The target is a resolvase-like protein from Nocardia, and the sequence shown may be only one domain of it. Resolvases as a family are DNA recombinases.

Target sequence: MSDAIVLEGIAIGYLRTDVSGDSFDLHKAAIEHLAKRWGYDVKEIVLADEHTPEPIEYLKAIARVSKADAVFTLSARHFDGCTVPADLIAVCDVVTVADKQTFARQIPSPFEFRSVTPPNKETK

The binder is a nanobody of 115 residues, numbered sequentially along the chain, as is the target.

Starting binder sequence: EVQLVESGGGLVQAGESLRLSCAASGSTDRVKALGWYRQPPGKQREGVAAIVVGRGILYAESVKGRFAISKANAKNTVYLQMNSLRPEDTAVYYCKVEKGRGEYWGQGTQVTVSS

A model of the two together, with the target as the first chain:
Amino acid sequence: MSDAIVLEGIAIGYLRTDVSGDSFDLHKAAIEHLAKRWGYDVKEIVLADEHTPEPIEYLKAIARVSKADAVFTLSARHFDGCTVPADLIAVCDVVTVADKQTFARQIPSPFEFRSVTPPNKETK
Amino acid sequence: EVQLVESGGGLVQAGESLRLSCAASGSTDRVKALGWYRQPPGKQREGVAAIVVGRGILYAESVKGRFAISKANAKNTVYLQMNSLRPEDTAVYYCKVEKGRGEYWGQGTQVTVSS
């Protein structure tokens, strides 16, 4: 294909190995497959377990350094309280692969009100 | 760096169709979003249609079912098919590409719909 406009985002995977258990390889593959299908380049998959201190703070740091548009995990069960952390959503979208749900970062959408003067129009 | 040039605007009667084109050049890999915005006379710019990584194709409610955004393989071009045009669709239409932390805009193309 010679399509020169390539829609591609940056993603990071996240899995708790203690939650995935024997299904870890399947969960990793599911993350990679859905992310690719949705137009993301998965830079790495961050691993944690029940003994990892402050895993969300580490995940947020990796997401910021990698300029991730999304974090992919299998399900909310990989987060404490089985809830997608609000402070993680503030950094990037969060996708739960098992139910194909996106918890969207609260930023202006293309259809929301934004500054009305683009840079090209102000010069002249 | 992305440069965008819109074309296809013009004067049409209500009920007719137009297709806008946005030719992109420069570094068009790793684009996060691309779409069409419009600025009606004396109004603020508003979103019309977009293709967004991870969120699919989005339309403003006012154009849903009448407008269709698409991307041409091989042509490095984004289209906006506008059917059943109404006078309130009169505006300058702009193409936008989001890449990295940058927003890139075209110069705009005028669409005028007379009754």
């Amino acid at each position: 294909m010679s399509d020169a406009i390539v829609l591609e985002g940056i993603a990071i995977g996240y899995l708790r190995t203690d939650v995935s258990g024997d299904s870890f390889d399947l969960h990793k593959a599911a993350i990679e497959h859905l992310a690719k299908r949705w137009g993301y380049d998965v830079k790495e998959i961050v691993l944690a377990d029940e003994h990892t201190p402050e895993p969300i703070e580490y995940l947020k740091a990796i997401a910021r350094v990698s300029k991730a548009d999304a974090v992919f995990t299998l399900s909310a069960r990989h987060f404490d309280g089985c809830t997608v952390p609000a402070d993680l959503i503030a950094v990037c979208d969060v996708v739960t692969v098992a139910d194909k749900q996106t918890f969207a970062r609260q930023i202006p959408s293309p259809f929301e009100f934004r500054s009305v003067t683009p840079p090209n129009k102000e010069t002249k | 760096e992305v440069q965008l040039v819109e074309s296809g605007g013009g004067l049409v009667q209500a009920g007719e169709s137009l297709r806008l084109s946005c030719a992109a050049s420069g570094s068009t890999d790793r684009v996060k979003a691309l779409g069409w915005y419009r600025q009606p006379p004396g109004k603020q710019r508003e979103g019309v249609a977009a293709i967004v990584v991870g969120r699919g194709i989005l339309y403003a409610e006012s154009v849903k079912g009448r407008f269709a955004i698409s991307k041409a393989n091989a042509k490095n071009t984004v289209y906006l098919q506008m059917n059943s045009l109404r006078p309130e669709d009169t505006a300058v239409y702009y193409c936008k590409v989001e890449k990295g932390r940058g927003e890139y805009w075209g110069q705009g193309t005028q669409v005028t719909v007379s009754s």

The starting nanobody covers the loop I5–E8 of the target, mostly with CDR1. Around this loop lie the acids E8, D41, D69 and D93, the basic residues K43 and K67, and the aromatic ring of Y40. CDR2 reaches L7, Y40, D93 and F111, while CDR3 comes near K67. Nothing here has been assayed: the structures and all effects on binding are a model's predictions. Each mutant is compared with the template, the best design so far, which at first is the starting nanobody.

## Mutant R30I

R30 lies in CDR1. It forms salt bridges with the target's E8 and D41, packs against E8, and shares a backbone-backbone H-bond with V6, although K43 is a like charge nearby. The change puts a neutral, branched side chain here.

When R30I is modeled, the complex with the target is predicted to be destabilized, and the template stays as it was. The mutant's pose is too uncertain to read contacts from. A likely reason is that isoleucine cannot pair with the two acids.

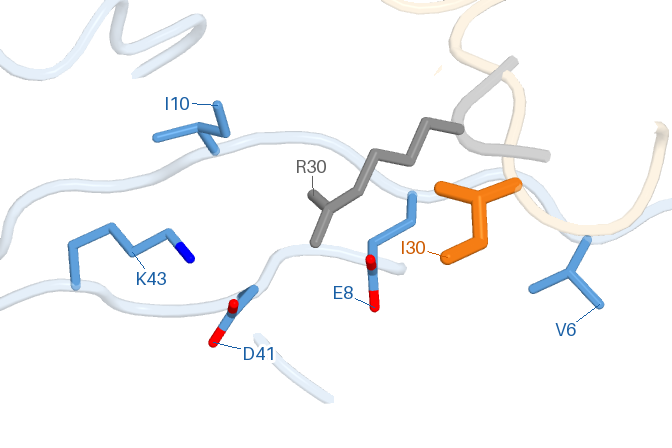
Close-up of R30I near target residues V6, E8, I10, D41 and K43, with the old side chain in gray, the new one in orange and the target in blue. Only one of the repeated predictions is pictured each time, with dashes for its possible hydrogen bonds; the description keeps to bonds found in a majority of the models.

## Mutant L58M

L58, in CDR2, has no steady contact with the target. The change swaps one hydrophobic side chain for a longer, more flexible one.

The binder is changed by L58M, and what follows for predicted binding is no net effect, so the template is kept. M58 now packs on the target's F111, and framework residue N76 gains contacts at D3 and A4. These additions bring no visible benefit, and the contacts do not say why.

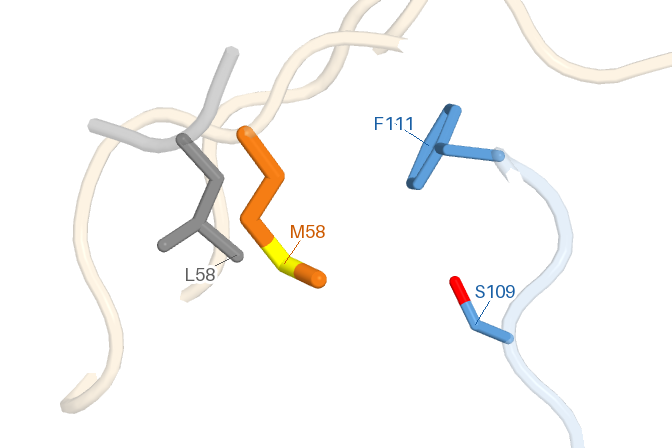
Close-up of L58M near target residues S109 and F111.

## Mutant V31M, A50L

Two hydrophobic positions change together. V31, in CDR1, packs on the target's I5 and L7 and makes backbone-backbone H-bonds with V6 and E8. A50, in CDR2, packs on F111. Both receive larger side chains.

When introduced into this binder, V31M and A50L together are predicted to impair binding to the target, and neither is carried forward. No reliable pose emerges. The added bulk may fit poorly where the surfaces already meet, but the pair does not show which change is responsible.

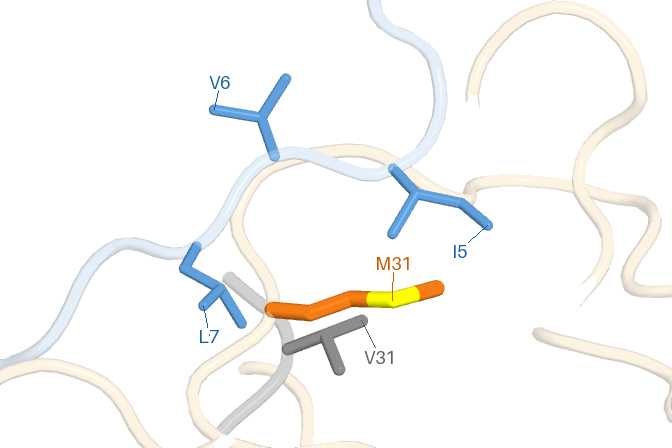
Close-up of V31M near target residues I5, V6 and L7.

## Mutant V53G

V53, in CDR2, packs on the target's L7, E8 and Y40. Glycine removes the side chain altogether.

V53G leaves the binder a much weaker binder by prediction, and the template is unchanged. The model does not place this mutant with confidence. The loss of valine's hydrophobic surface probably contributes.

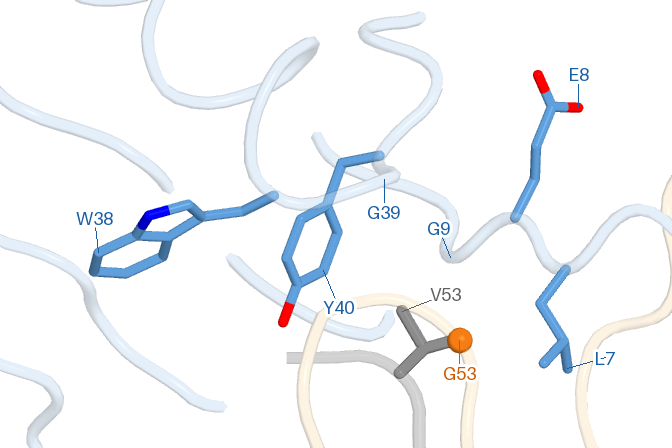
Close-up of V53G near target residues L7, E8, G9, W38, G39 and Y40.

## Mutant L34H, Y59G

L34, in CDR1, packs on the target's I5 and L7, and histidine would make it more polar. Y59, in CDR2, has no steady target contact, and glycine would strip away its ring.

Relative to the template, L34H with Y59G is predicted to strongly disfavor complex formation with the target, so both changes are dropped. The pose cannot be trusted in detail. A polar ring against I5 and L7 is a plausible problem, but the share of Y59G remains unknown.

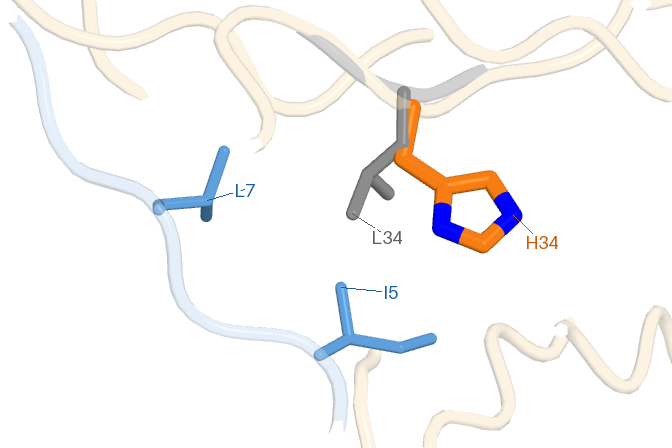
L34H laid onto the pose of the earlier design, near target residues I5 and L7.

## Mutant L34T

Here L34 changes alone, from a hydrophobic side chain packed on the target's I5 and L7 to a smaller, partly polar one.

Modeling suggests that, upon L34T, the binder loses much of its affinity for the target, and leucine is retained. Again there is no dependable pose. Threonine probably offers I5 and L7 too little hydrophobic surface.

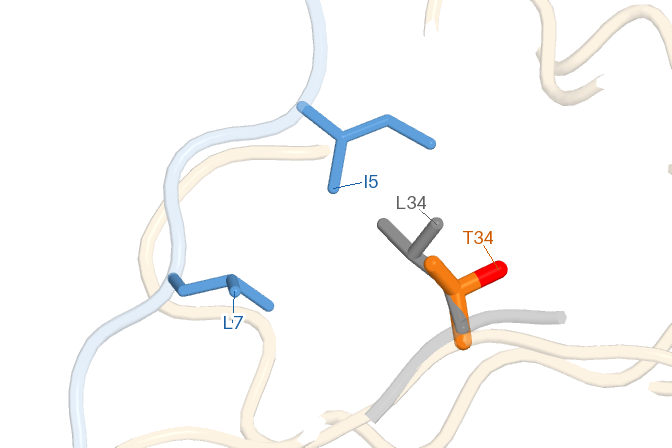
Close-up of L34T near target residues I5 and L7.

## Mutant K32D

K32, in CDR1, packs on the target's D69 and forms a salt bridge with it. Aspartate reverses the charge.

When K32D is modeled, the complex with the target is predicted to be strongly destabilized, and the template keeps its lysine. The mutant's position is not resolved with confidence. Repulsion between two acids is the likely cause.

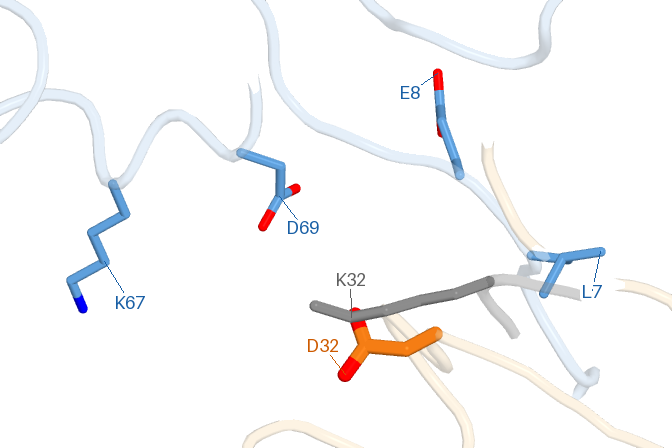
Close-up of K32D near target residues L7, E8, K67 and D69.

## Mutant Y59Q, G102L

Y59 in CDR2 and G102 in CDR3 change together. Neither has a steady contact with the target. Glutamine replaces an aromatic ring, and leucine adds a hydrophobic side chain where there was none.

The binder is changed by Y59Q and G102L, and what follows for predicted binding is enhancement. Both changes enter the template. Q59 and L102 still make no steady target contact, so the interface does not explain the gain, nor can it be assigned to either change.

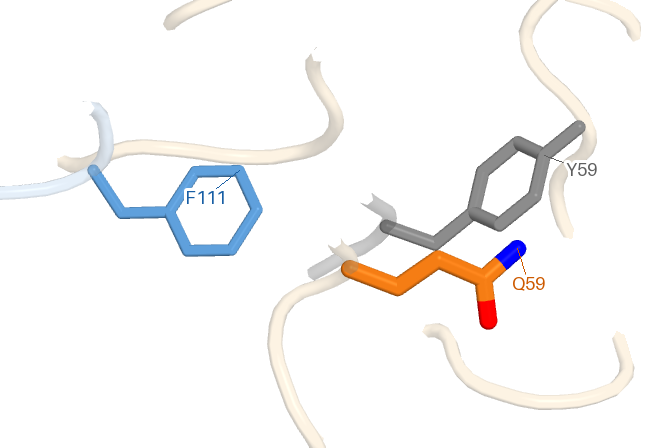
Close-up of Y59Q near target residue F111.

## Mutant K32Y

In the new template, K32 still packs on the target's D69, but the salt bridge is no longer seen. Tyrosine replaces the positive charge with an aromatic ring and a hydroxyl.

When introduced into this binder, K32Y is predicted to improve binding to the target, and it joins the template. Y32 packs on both Y40 and D69 and forms an H-bond with D93. The broader contact of the ring, together with its polar hydroxyl, probably suits this mixed surface.

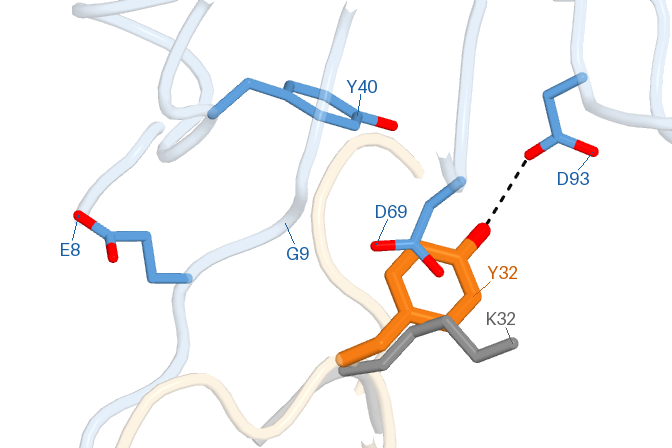
Close-up of K32Y near target residues E8, G9, Y40, D69 and D93.

## Mutant L58A, R101Y

L58 now packs on the target's F113, R114 and S115, and alanine would shorten it. R101, in CDR3, packs on K67 and its side chain H-bonds to the backbone of A68 and V91, with R105 a like charge nearby. Tyrosine would remove its charge.

L58A with R101Y leaves the binder a weaker binder by prediction, and neither change is kept. A58 touches only F111. Y101 packs on K67 and A68 and keeps the bond to the backbone of A68, but not the one to V91. Reduced contact at both positions may matter, and their shares are not separated here.

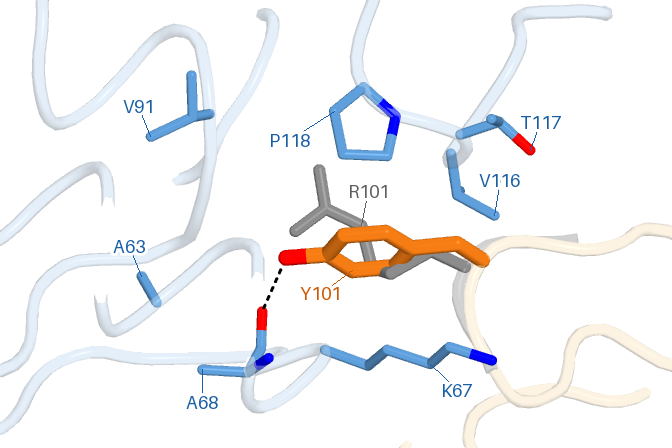
Close-up of R101Y near target residues A63, K67, A68, V91, V116, T117 and P118.

## Mutant R55V

R55, in CDR2, forms a salt bridge with the target's D93. Valine is neutral and shorter.

Relative to the template, R55V is predicted to disfavor complex formation with the target, and arginine stays. V55 has no steady contact. Y32 gains G9 and an H-bond with Y40, and R30 gains I10, while Y37 loses F111 and V53 loses G9. The lost ion pair with D93 likely outweighs the gains.

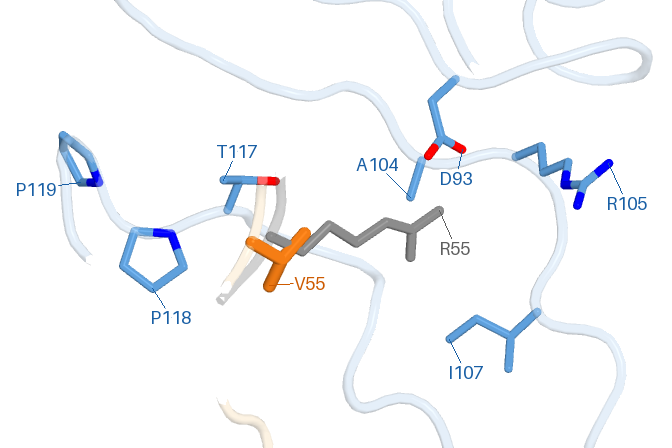
Close-up of R55V near target residues D93, A104, R105, I107, T117, P118 and P119.

## Mutant V53R

V53 now packs on the target's L7, E8, G9, G39 and Y40, and its backbone H-bonds to Y40. Arginine is far larger and charged.

Modeling suggests that, upon V53R, the binder loses affinity for the target, and the template keeps valine. The pose shifts. R53 H-bonds to Y40 and to the backbone of L7, but no longer packs on L7 or E8. R30 gives up its salt bridges with E8 and D41 for one with D69. The bulk of arginine probably disturbs the fit.

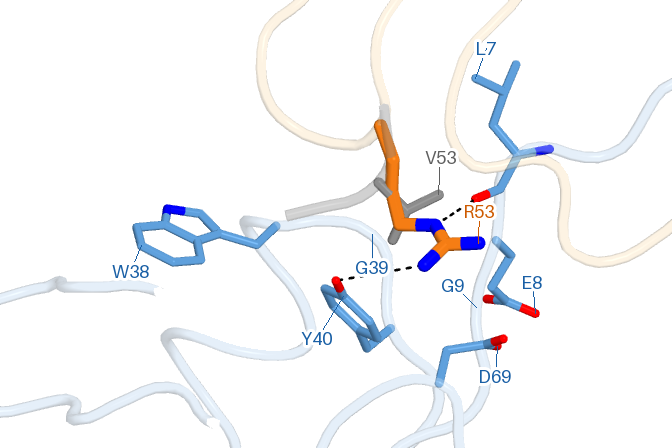
Close-up of V53R near target residues L7, E8, G9, W38, G39, Y40 and D69.

## Mutant R30L, R101I

Two arginines become hydrophobic. R30 pairs with the target's E8 and D41, and R101 packs on K67 and bonds to the backbone of A68 and V91.

When R30L and R101I are modeled together, the complex with the target is predicted to be destabilized, and both arginines remain. L30 keeps the backbone bond with V6 and packs on E8, but I101 has no steady contact. The loss of charge and H-bonding is a likely reason, though the pair hides each change's share.

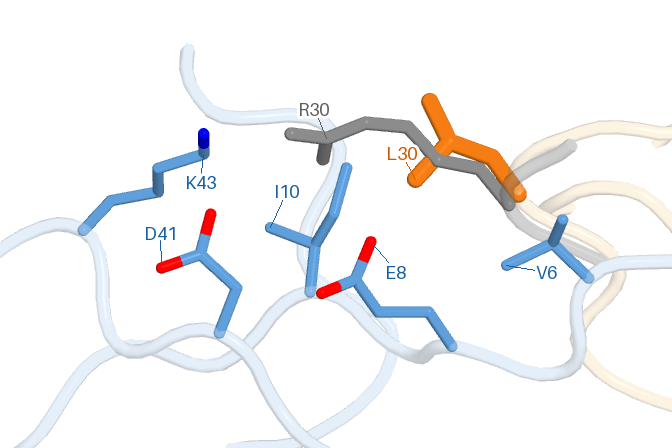
Close-up of R30L near target residues V6, E8, I10, D41 and K43.

## Mutant V52K

V52, in CDR2, has no steady target contact. Lysine brings length and a positive charge.

The binder is changed by V52K, and what follows for predicted binding is enhancement. The change is carried forward. K52 forms a salt bridge with the target's D93, replacing that of R55. The pose shifts, R30 reaches I10, and Y32 adds G9 and an H-bond with Y40. The new charge pairing probably helps, perhaps along with the resettled CDR1.

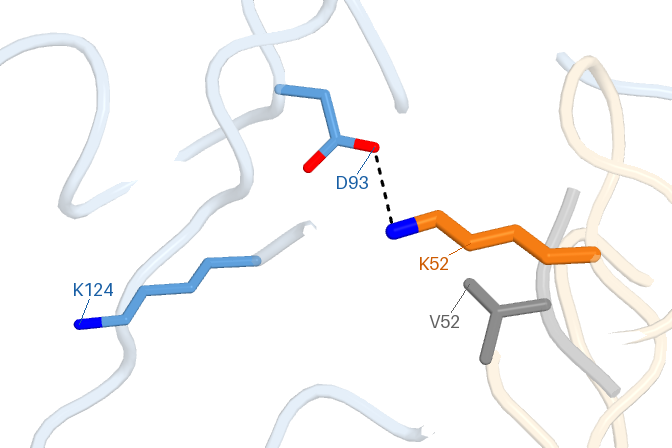
Close-up of V52K near target residues D93 and K124.

## Mutant G54S, E103M

G54, in CDR2, shares a backbone-backbone H-bond with the target's W38, and serine would add a small polar side chain. E103, in CDR3, only grazes S109, and methionine would remove its charge.

When introduced into this binder, G54S and E103M together are predicted to impair binding to the target, so the template is unchanged. S54 packs on W38 without the backbone bond, M103 makes slight contact with R105, and L34 loses L7. The missing backbone bond may contribute, but the two changes are not separated.

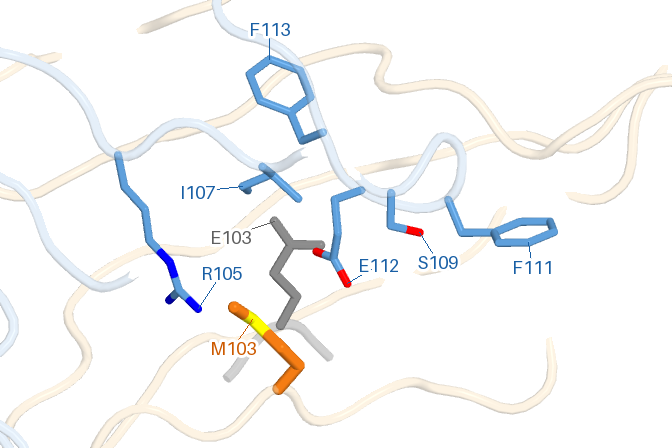
Close-up of E103M near target residues R105, I107, S109, F111, E112 and F113.

## Mutant E103L

E103 changes alone, from an acid with a marginal contact at the target's S109 to a hydrophobic side chain.

E103L leaves the binder an equally good binder by prediction, and the template keeps glutamate. L103 has no steady contact. The pose shifts: E98 forms a salt bridge with R105 but nears the like charge of D69, and N76 gains a backbone bond with D3 while T28 loses its own there. Since E103 contributes little contact, its loss probably costs little.

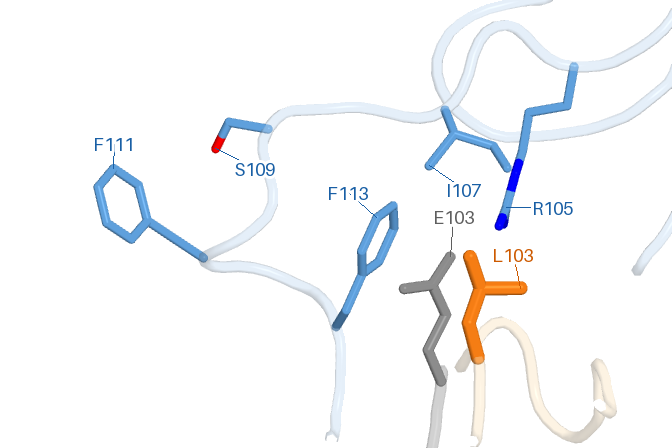
Close-up of E103L near target residues R105, I107, S109, F111 and F113.

## Mutant G100P

G100, in CDR3, has no steady target contact. Proline replaces the most flexible residue with a rigid one.

Relative to the template, G100P is predicted to strongly disfavor complex formation with the target, and glycine stays. P100 makes only slight contact with I10, K67 and D69. As the pose shifts, neighboring R101 loses its packing on A68 and its H-bond to the backbone there, and V53 loses G9. Proline's rigidity probably forces the loop out of place.

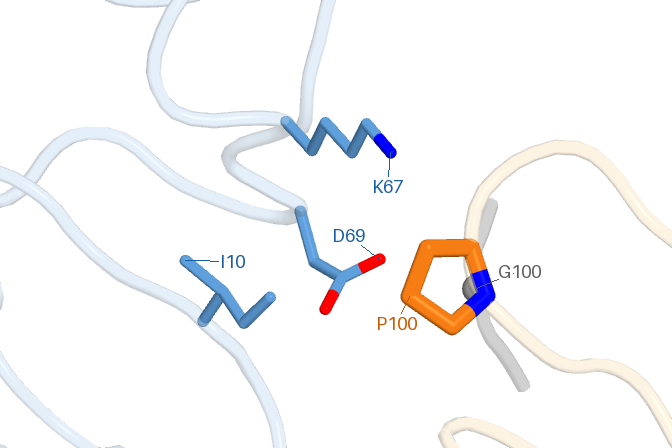
Close-up of G100P near target residues I10, K67 and D69.

## Mutant V53N, L58D

V53 packs on the target's L7, E8, G9, G39 and Y40, and asparagine would make it polar. L58 has no steady contact in this template, and aspartate would give it a negative charge.

Modeling suggests that, upon V53N and L58D, the binder loses much of its affinity for the target, and neither change is adopted. N53 keeps L7 and E8 and bonds to the backbone of W38 and G39, but no longer packs on G9, G39 or Y40. D58 touches nothing steadily. Salt bridges gained by R55 with D93 and E98 with R105 do not compensate. Lost packing at position 53 may matter, while the part played by L58D is open.

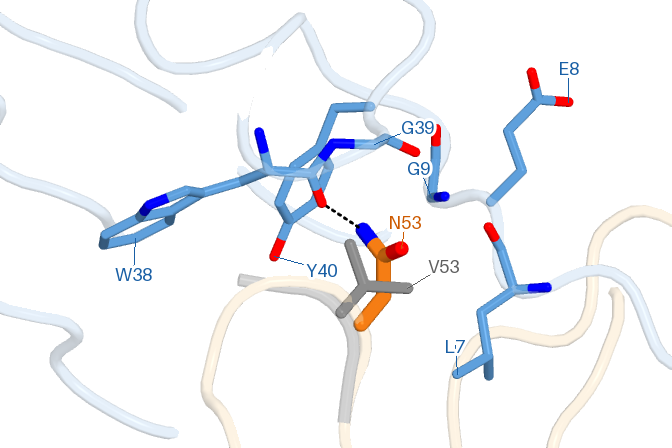
Close-up of V53N near target residues L7, E8, G9, W38, G39 and Y40.

## Mutant R101Y

R101 changes alone. It packs on the target's K67 and A68, and its side chain H-bonds to the backbone of A68 and V91.

When R101Y is modeled, the complex with the target is predicted to be destabilized, and the template keeps arginine. Y101 packs only on K67. The loss of both H-bonds is the likely reason.

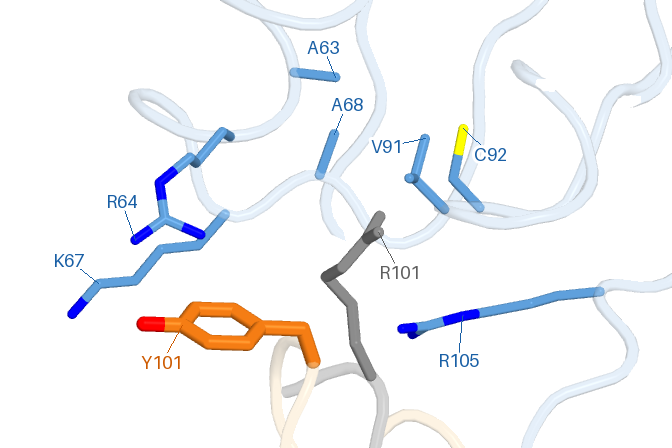
Close-up of R101Y near target residues A63, R64, K67, A68, V91, C92 and R105.

## Final design

The best design carries Y59Q, G102L, K32Y and V52K, and is predicted to be a far better binder than the starting nanobody.

Final binder sequence: EVQLVESGGGLVQAGESLRLSCAASGSTDRVYALGWYRQPPGKQREGVAAIKVGRGILQAESVKGRFAISKANAKNTVYLQMNSLRPEDTAVYYCKVEKGRLEYWGQGTQVTVSS

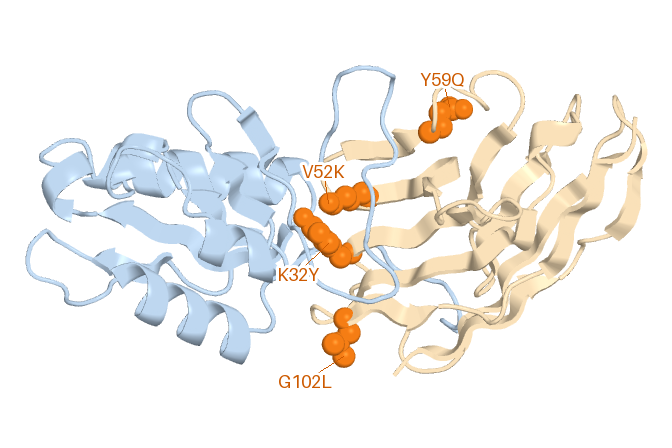
The whole final complex, with the target in pale blue, the binder in pale orange and the side chains that differ from the start as orange spheres.

## What this target wants from a binder

The predictions favor a CDR1 that lies along the target's I5–E8 loop. Position 34 needs a hydrophobic side chain such as leucine against I5 and L7; threonine alone is costly. V31 serves the same patch, though its only test is tied to A50L. Position 30 favors arginine, which can pair with E8 and D41. At position 32, tyrosine is preferred to lysine because it reaches Y40, D69 and D93, whereas an acid is strongly disfavored.

In CDR2, valine suits position 53: glycine removes too much and arginine brings too much, while asparagine was tested only alongside L58D. A positive charge near D93 is favored, from K52 in the final design. R55 held that role when R55V was tested, so its importance beside K52 is unknown.

In CDR3, R101 is favored for its H-bonds to the backbone of A68 and V91, and G100 should not become proline. Position 103 tolerates leucine. Y59Q and G102L help as a pair, for reasons the contacts do not reveal. The main things to avoid are acids facing D69, polar substitutions against I5 and L7, and rigidity at position 100.